# Antibody Fv variants against a carrier domain-containing protein

Target, a carrier domain-containing protein: MERNEVLEQLQGIFRSVLNEPELQLNFDMSTNDIDNWDSITNMTIISEIESRYGIHFKMRDIIKSKNVGDMCDVIIRNS

Starting Fv, numbered sequentially along each chain: VH: QVQLQQSGPRLVRPSQTLSLTCAISGDSVSAELIIWSWIRQSPSRGLEWLGRTLYSGEWYNEYAVSVKSRITVNPDTSRNQFTLQLNSVTPEDTALYYCARSDEDTRSGKFDYWGQGTLVTVSS VL: QSALTQPASVSGSPGQSITISCTGTSSEVPGLKYVTWYQQHPDKAPKVLLYYVSKRPSGVSSRFSGSKSGNTASLTISGLQAEDQADYHCSSVGVAFQIVFGGGTKLTVL

Backbone model:
Amino acid sequence: MERNEVLEQLQGIFRSVLNEPELQLNFDMSTNDIDNWDSITNMTIISEIESRYGIHFKMRDIIKSKNVGDMCDVIIRNS
Amino acid sequence: QVQLQQSGPRLVRPSQTLSLTCAISGDSVSAELIIWSWIRQSPSRGLEWLGRTLYSGEWYNEYAVSVKSRITVNPDTSRNQFTLQLNSVTPEDTALYYCARSDEDTRSGKFDYWGQGTLVTVSS
Amino acid sequence: QSALTQPASVSGSPGQSITISCTGTSSEVPGLKYVTWYQQHPDKAPKVLLYYVSKRPSGVSSRFSGSKSGNTASLTISGLQAEDQADYHCSSVGVAFQIVFGGGTKLTVL
């Protein structure tokens, strides 16, 4: 999978979980950049990613993911 | 197979530091993707997860919000063990303390190996 | 006020089925995805019965089953036996990836 393809798919998940239908994601965005992205919605986003791709974020993946790009890389690495 | 053996004092005075050790056999404290936790149990609060340590290229620790300001979990690879330090204890810290192992397949707390438990009383 | 609510006690007769509930709030345990159930006999450490809501480790009787609906997970024990008399705990992942336990349920077999 290409990094940009994964970004497009994550955009759909973020829009749905955060109730932000016009959100435009980029790789550098973190919780500091999106008001509705907090510890609670982060858990929901990760759960939706795991379900969509049939993968499992390990504890190290959660700890080391600082932005959307890191999440994309976890998906690509585990797909 | 994997066994967790606990040690440490059973009586601690208020304001002192509670220190417990969990010695590991049949596995390594630095095993990739293995999570080592401290959990306590009291009649009033039931089971309570306190914190964990894990190795993945470097050490990562995470602590329960309720004790985060007072707790440290330290791995010791040379002795193949990990420790709990809980500072500034009060009688509310009186509990049965367990160490426990989980793996990253169940990162959310499938604790499949437990130490024997250490009842710690905090009183003067 | 635990983020996971269990009944304090349940009872049943040998041979019957019983169900123990574990209810989370959507704000503290979103999705209730990583539910683990433990059995604890007196003076023993807890033992895993089920993880990931319904998965059974090797060596655990098929009499133990789990399910989830909304924010409530359920442990069902069928063919109740005297040795099932114990405390039962649920756990899940709470906010900020904390591990959260329910208050526990005492099962009495009458």
């Amino acid at each position: 999978m290409e990094r940009n393809e994964v970004l497009e798919q994550l955009q759909g998940i973020f829009r749905s979980v955060l109730n932000e239908p016009e959100l435009q994601l980029n790789f550098d965005m973190s919780t500091n950049d999106i008001d509705n992205w907090d510890s609670i919605t982060n858990m929901t986003i990760i759960s939706e990613i795991e379900s969509r791709y049939g993968i499992h974020f390990k504890m190290r993946d959660i700890i080391k993911s600082k932005n959307v790009g890191d999440m994309c890389d976890v998906i690509i690495r585990n797909s | 197979q994997v066994q967790l053996q606990q040690s440490g004092p059973r009586l601690v005075r208020p304001s002192q530091t509670l220190s417990l050790t969990c010695a590991i056999s049949g596995d390594s404290v630095s095993a990739e993707l293995i999570i080592w936790s401290w959990i306590r149990q009291s009649p009033s609060r039931g089971l309570e997860w306190l914190g964990r340590t894990l190795y993945s290229g470097e050490w990562y620790n995470e602590y329960a919000v309720s004790v985060k300001s007072r707790i440290t979990v330290n791995p010791d690879t040379s002795r193949n063990q990990f420790t709990l330090q809980l500072n500034s204890v009060t009688p509310e810290d009186t509990a049965l303390y367990y160490c426990a192992r989980s793996d990253e397949d169940t990162r959310s707390g499938k604790f499949d190996y437990w130490g024997q438990g250490t009842l710690v009383t905090v009183s003067s | 006020q635990s983020a996971l609510t269990q009944p304090a006690s349940v009872s049943g007769s040998p041979g019957q089925s019983i169900t123990i509930s574990c209810t989370g709030t959507s704000s503290e345990v979103p999705g209730l995805k990583y539910v683990t159930w433990y059995q604890q006999h007196p003076d023993k450490a807890p033992k895993v019965l089920l993880y990931y809501v319904s998965k059974r480790p090797s060596g655990v009787s098929s009499r133990f089953s789990g399910s989830k609906s909304g924010n409530t997970a359920s442990l069902t024990i069928s063919g109740l036996q005297a040795e099932d008399q114990a405390d039962y705990h649920c756990s899940s992942v709470g906010v900020a990836f904390q591990i959260v336990f329910g208050g526990g349920t005492k099962l009495t077999v009458l």

All structures and outcomes were computed, not measured by experiment.

## Heavy L54M and light P30R

The modelled interface for heavy L54M with light P30R likely scored worse than that of the starting design, which remained the template. Heavy L54 (CDR-H2) had grazed target M59 and I63, and light P30 (CDR-L1) target I40, M43 and T44. The variant could not be placed reliably, though arginine may have suited that largely nonpolar patch poorly.

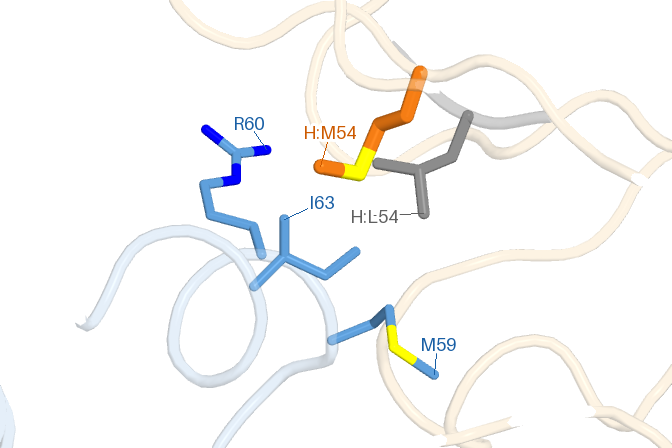
Heavy L54M, with the old side chain gray, the new one orange and target M59, R60 and I63 blue. Dashes in these pictures mark polar contacts in a single prediction; only those that persist from model to model count as bonds in the text.

## Heavy E104I and light S27R/P30G

With heavy E104I and light S27R/P30G, the Fv was predicted to bind less strongly. Isoleucine could not keep the salt bridge from heavy E104 (CDR-H3) to target K58, while both light residues had only brushed the target. Without a dependable pose, the lost charge remained just a possible cause.

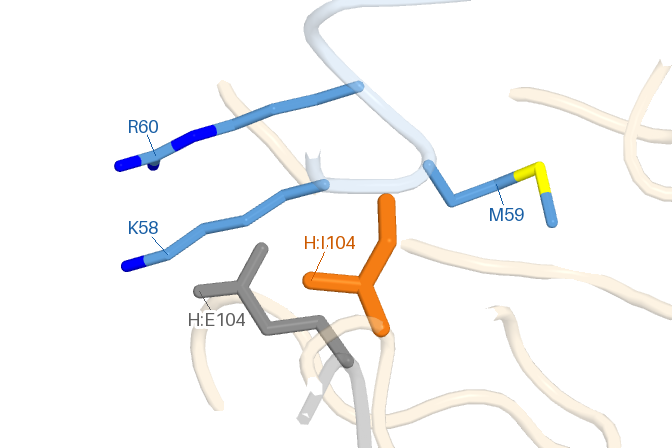
Heavy E104I, overlaid on the template's pose, with target K58, M59 and R60.

## Heavy E32I/R52M/S56E

The modelled interface after heavy E32I/R52M/S56E was plausibly less stable. Heavy E32 (CDR-H1) had formed a salt bridge with target R60. In CDR-H2, R52 had rested against target M59, and S56 had made a backbone hydrogen bond to target K64. The new pose was too uncertain to show which change mattered.

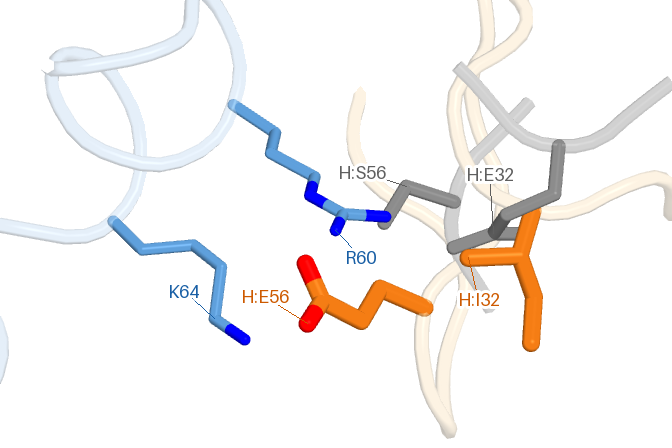
Heavy S56E and E32I with target R60 and K64.

## Light Y34N/Y52S/G94T

Light Y34N/Y52S/G94T likely scored below the template in the predictions. Both tyrosines had lain against target H56, with light Y34 also hydrogen bonding to target E50 and H56, while light G94 skimmed target M43. No trustworthy pose emerged, but smaller side chains may have left the histidine uncovered.

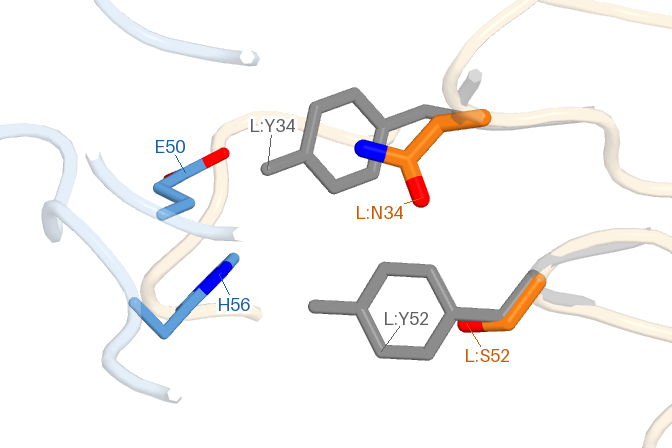
Light Y34N/Y52S, overlaid on the template's pose, with target E50 and H56.

## Light S27F/G31L

With light S27F/G31L, the Fv was expected to bind more strongly, and this variant became the template. In CDR-L1, G31 had lacked a steady contact, whereas leucine settled against target M43. Light position 27 only grazed target I40 either way. Heavy L33, E104 and R107 also gained contacts with target K58, M59 and H56, respectively. Nonpolar cover for the methionine was a reasonable explanation, although the leucine was not tested alone.

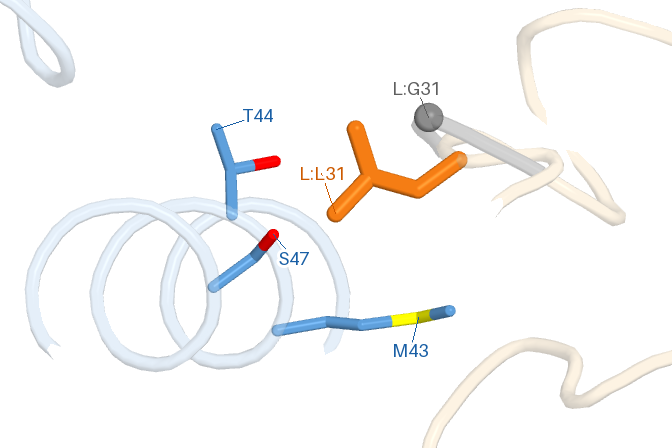
Light G31L with target M43, T44 and S47.

## Light A96N

The computed interface after light A96N was plausibly more stable, and the replacement was carried forward. This CDR-L3 residue went from brushing target S39 to brushing S39 and M43, while heavy D105 and light Y52 lost hydrogen bonds to target H56. The contacts did not explain the gain.

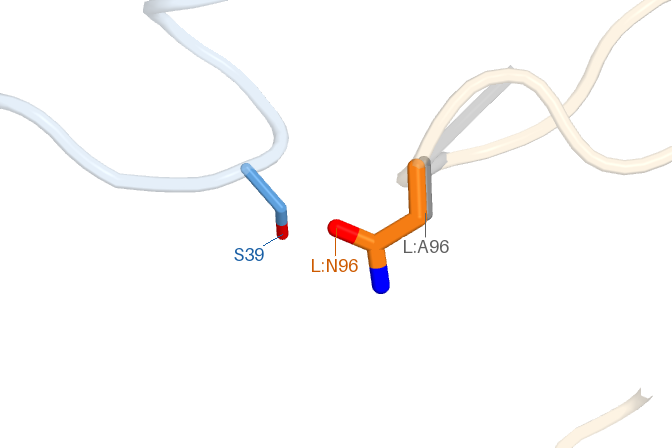
Light A96N with target S39.

## Heavy I34L/G57D and light F27S

The modelled interface for heavy I34L/G57D with light F27S likely scored better, and all three replacements entered the template. Heavy G57 (CDR-H2) had made no steady contact, but aspartate formed a salt bridge with target K64. Heavy position 34 still had no steady partner, and the restored light S27 skimmed target I40. Heavy D105 and light Y34 gained contacts with target H56. The new charge pair was the likeliest contributor, though it was not isolated.

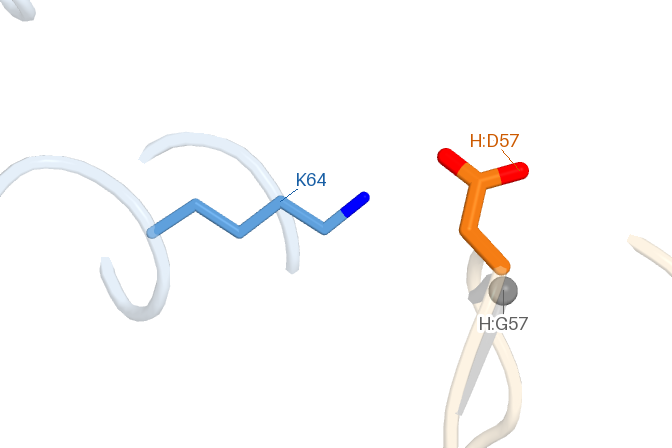
Heavy G57D with target K64.

## Heavy L33D/E104V and light P30F

With heavy L33D/E104V and light P30F, predicted binding was far weaker. Heavy E104 had lain along target K58, M59 and R60, hydrogen bonding to the backbone and pairing with R60's charge. Valine made only a backbone-to-backbone bond with target M59. Heavy L33D gave up packing against target K58, and heavy E32 lost its salt bridge. Light P30F shifted its contacts from target I40 and M43 to M43 and T44. A loosened hold on the basic patch probably contributed.

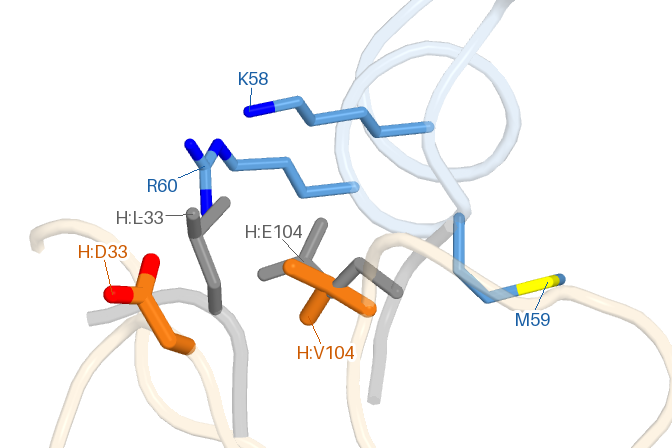
Heavy E104V and L33D with target K58, M59 and R60.

## Heavy R52I and light N96Q

The modelled interface after heavy R52I with light N96Q was plausibly less stable. The shorter isoleucine scarcely reached target M59, where arginine had packed, and heavy E104 also lost its contacts with that residue. Light Q96 still only brushed target S39. New packing between light I99 and target M59 apparently did not compensate.

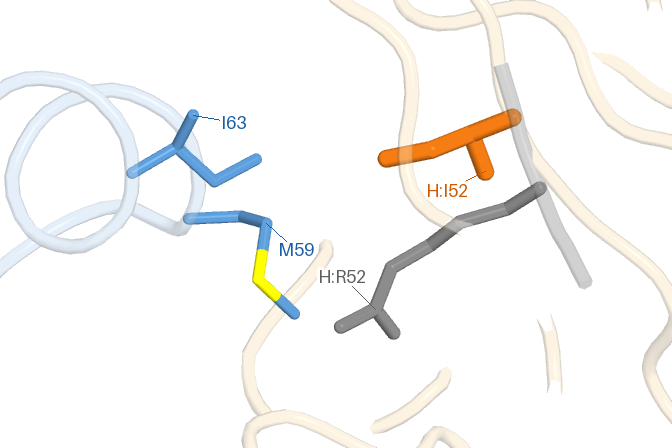
Heavy R52I with target M59 and I63.

## Heavy R52Y and light Y34Q/V93Y

Heavy R52Y with light Y34Q/V93Y likely scored far below the template in the predictions. Heavy Y52 reached target I63 as well as M59, and light Y93, like valine, merely grazed target M43. Light Q34 kept the hydrogen bond to target H56 but lost the ring's packing. That loss, along with heavy E104's broken bond to the target M59 backbone, may have outweighed packing gained elsewhere.

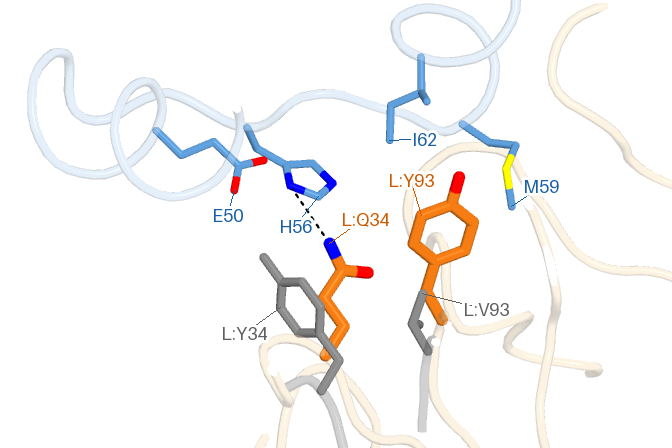
Light Y34Q/V93Y with target E50, H56, M59 and I62.

## Heavy Y60V and light K33Q

With heavy Y60V and light K33Q, the Fv was expected to bind far less strongly. Heavy Y60 (CDR-H2) had spanned target I63 and K64, while valine reached only I63. Light K33 (CDR-L1) had made a hydrogen bond to target S47 and a salt bridge with E50, and neutral glutamine kept neither. Lost reach, lost charge or both could have been responsible.

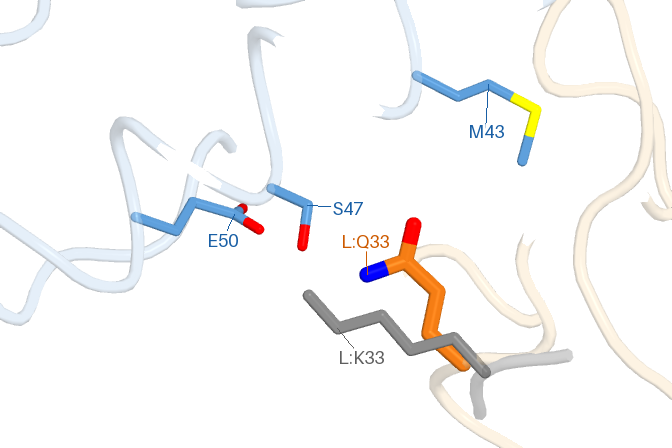
Light K33Q with target M43, S47 and E50.

## Heavy R107S and light F97Y

The computed interface after heavy R107S with light F97Y was plausibly as stable as before, and the template was kept. Heavy R107 (CDR-H3) had paired with target E50, bonded to the F57 backbone and covered M59 and I62, whereas serine only hydrogen bonded to target H56. Light Y97 (CDR-L3) retained target M43, M59 and I62 but lost I46. The contacts did not explain why these losses were tolerated.

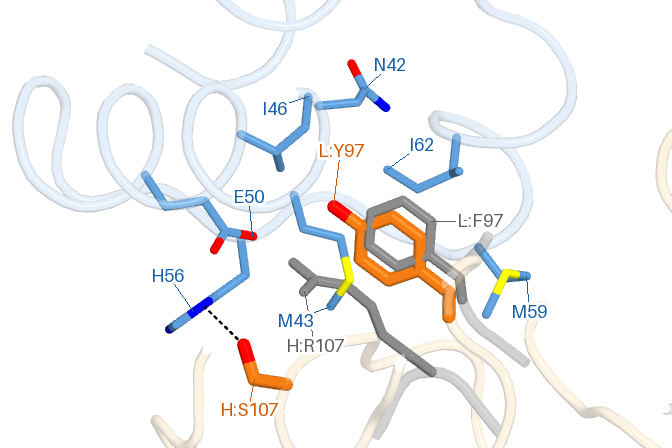
Light F97Y and heavy R107S with target N42, M43, I46, E50, H56, M59 and I62.

## Heavy E104R

The modelled interface for heavy E104R likely scored far worse than the template's. This lone replacement reversed the charge beside target K58 and R60 and removed a carboxylate suited to accepting backbone hydrogen bonds. Repulsion and lost bonding were probable causes, although no reliable pose was available to check.

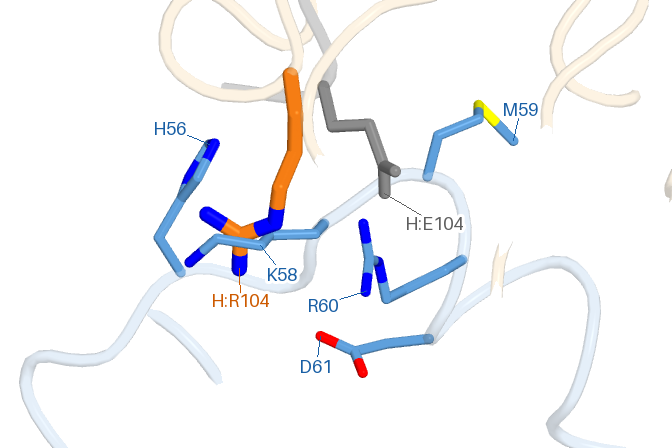
Heavy E104R, overlaid on the template's pose, with target H56, K58, M59, R60 and D61.

## Heavy S56Y/D105L

With heavy S56Y/D105L, the Fv was predicted to bind far less strongly. Tyrosine lay against target R60 and K64 without serine's hydrogen bonds, and neighbouring heavy D57 lost its salt bridge. Leucine, in CDR-H3, kept the backbone bond to target H56 but traded a salt bridge with target K58 for packing. Bulk seemed a poor substitute for polar pairing here.

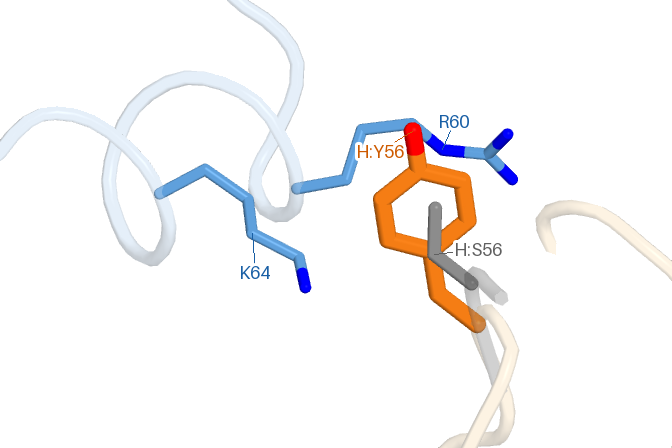
Heavy S56Y with target R60 and K64.

## Heavy R52W/E104W

The modelled interface after heavy R52W/E104W was plausibly far less stable. Both original residues had contacted target M59, and the glutamate had paired with target R60. Two tryptophans may have crowded the site while removing that charge pair, but the pose was unresolved.

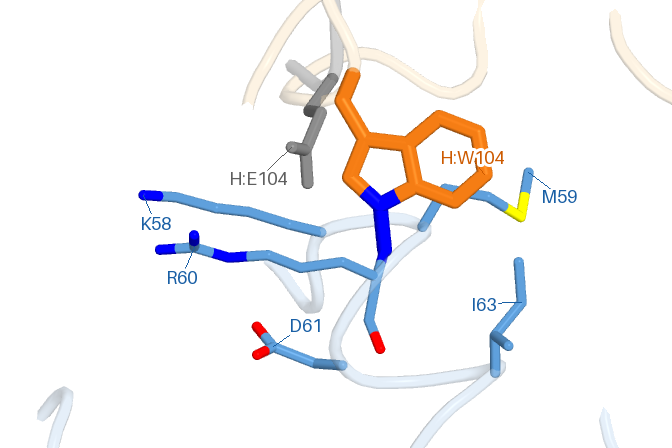
Heavy E104W with target K58, M59, R60, D61 and I63.

## The final design and what the predictions favored

The best design carried heavy I34L/G57D and light G31L/A96N. It ranked far above the start, and its interface was predicted with moderate confidence.

Final sequence: VH: QVQLQQSGPRLVRPSQTLSLTCAISGDSVSAELLIWSWIRQSPSRGLEWLGRTLYSDEWYNEYAVSVKSRITVNPDTSRNQFTLQLNSVTPEDTALYYCARSDEDTRSGKFDYWGQGTLVTVSS VL: QSALTQPASVSGSPGQSITISCTGTSSEVPLLKYVTWYQQHPDKAPKVLLYYVSKRPSGVSSRFSGSKSGNTASLTISGLQAEDQADYHCSSVGVNFQIVFGGGTKLTVL

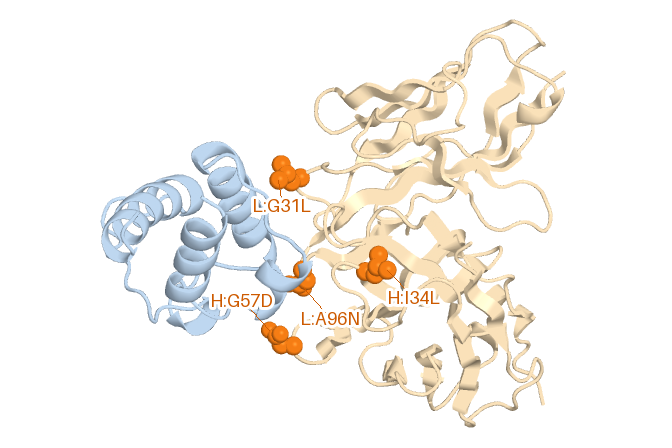
The final complex, with the target pale blue, the binder pale orange and side chains that differ from the start as orange spheres.

The predictions favored acidic heavy-chain residues facing the target's basic ones: E32 and E104 at R60, D105 at K58, and D57 at K64. The evidence was firmest for heavy E104, since every variant replacing it fared worse, including one that changed nothing else. Nearby, the preferred designs kept small, polar heavy S56, aromatic heavy Y60 over target I63 and K64, and long heavy R52 against target M59.

On the light chain, they favored positive K33 at target E50, aromatic Y34 at target H56, and nonpolar P30, V95 and F97 around target I40 and M43. Light L31 may have helped there, although its contact did not persist in the final model, and light N96 helped for unclear reasons. Heavy R107S and light F97Y were tolerated together.

Judging mostly from combined replacements, the changes to avoid were removing or reversing the acidic charges, neutralizing light K33, shrinking the contacting tyrosines, and exchanging hydrogen bonds for bulk.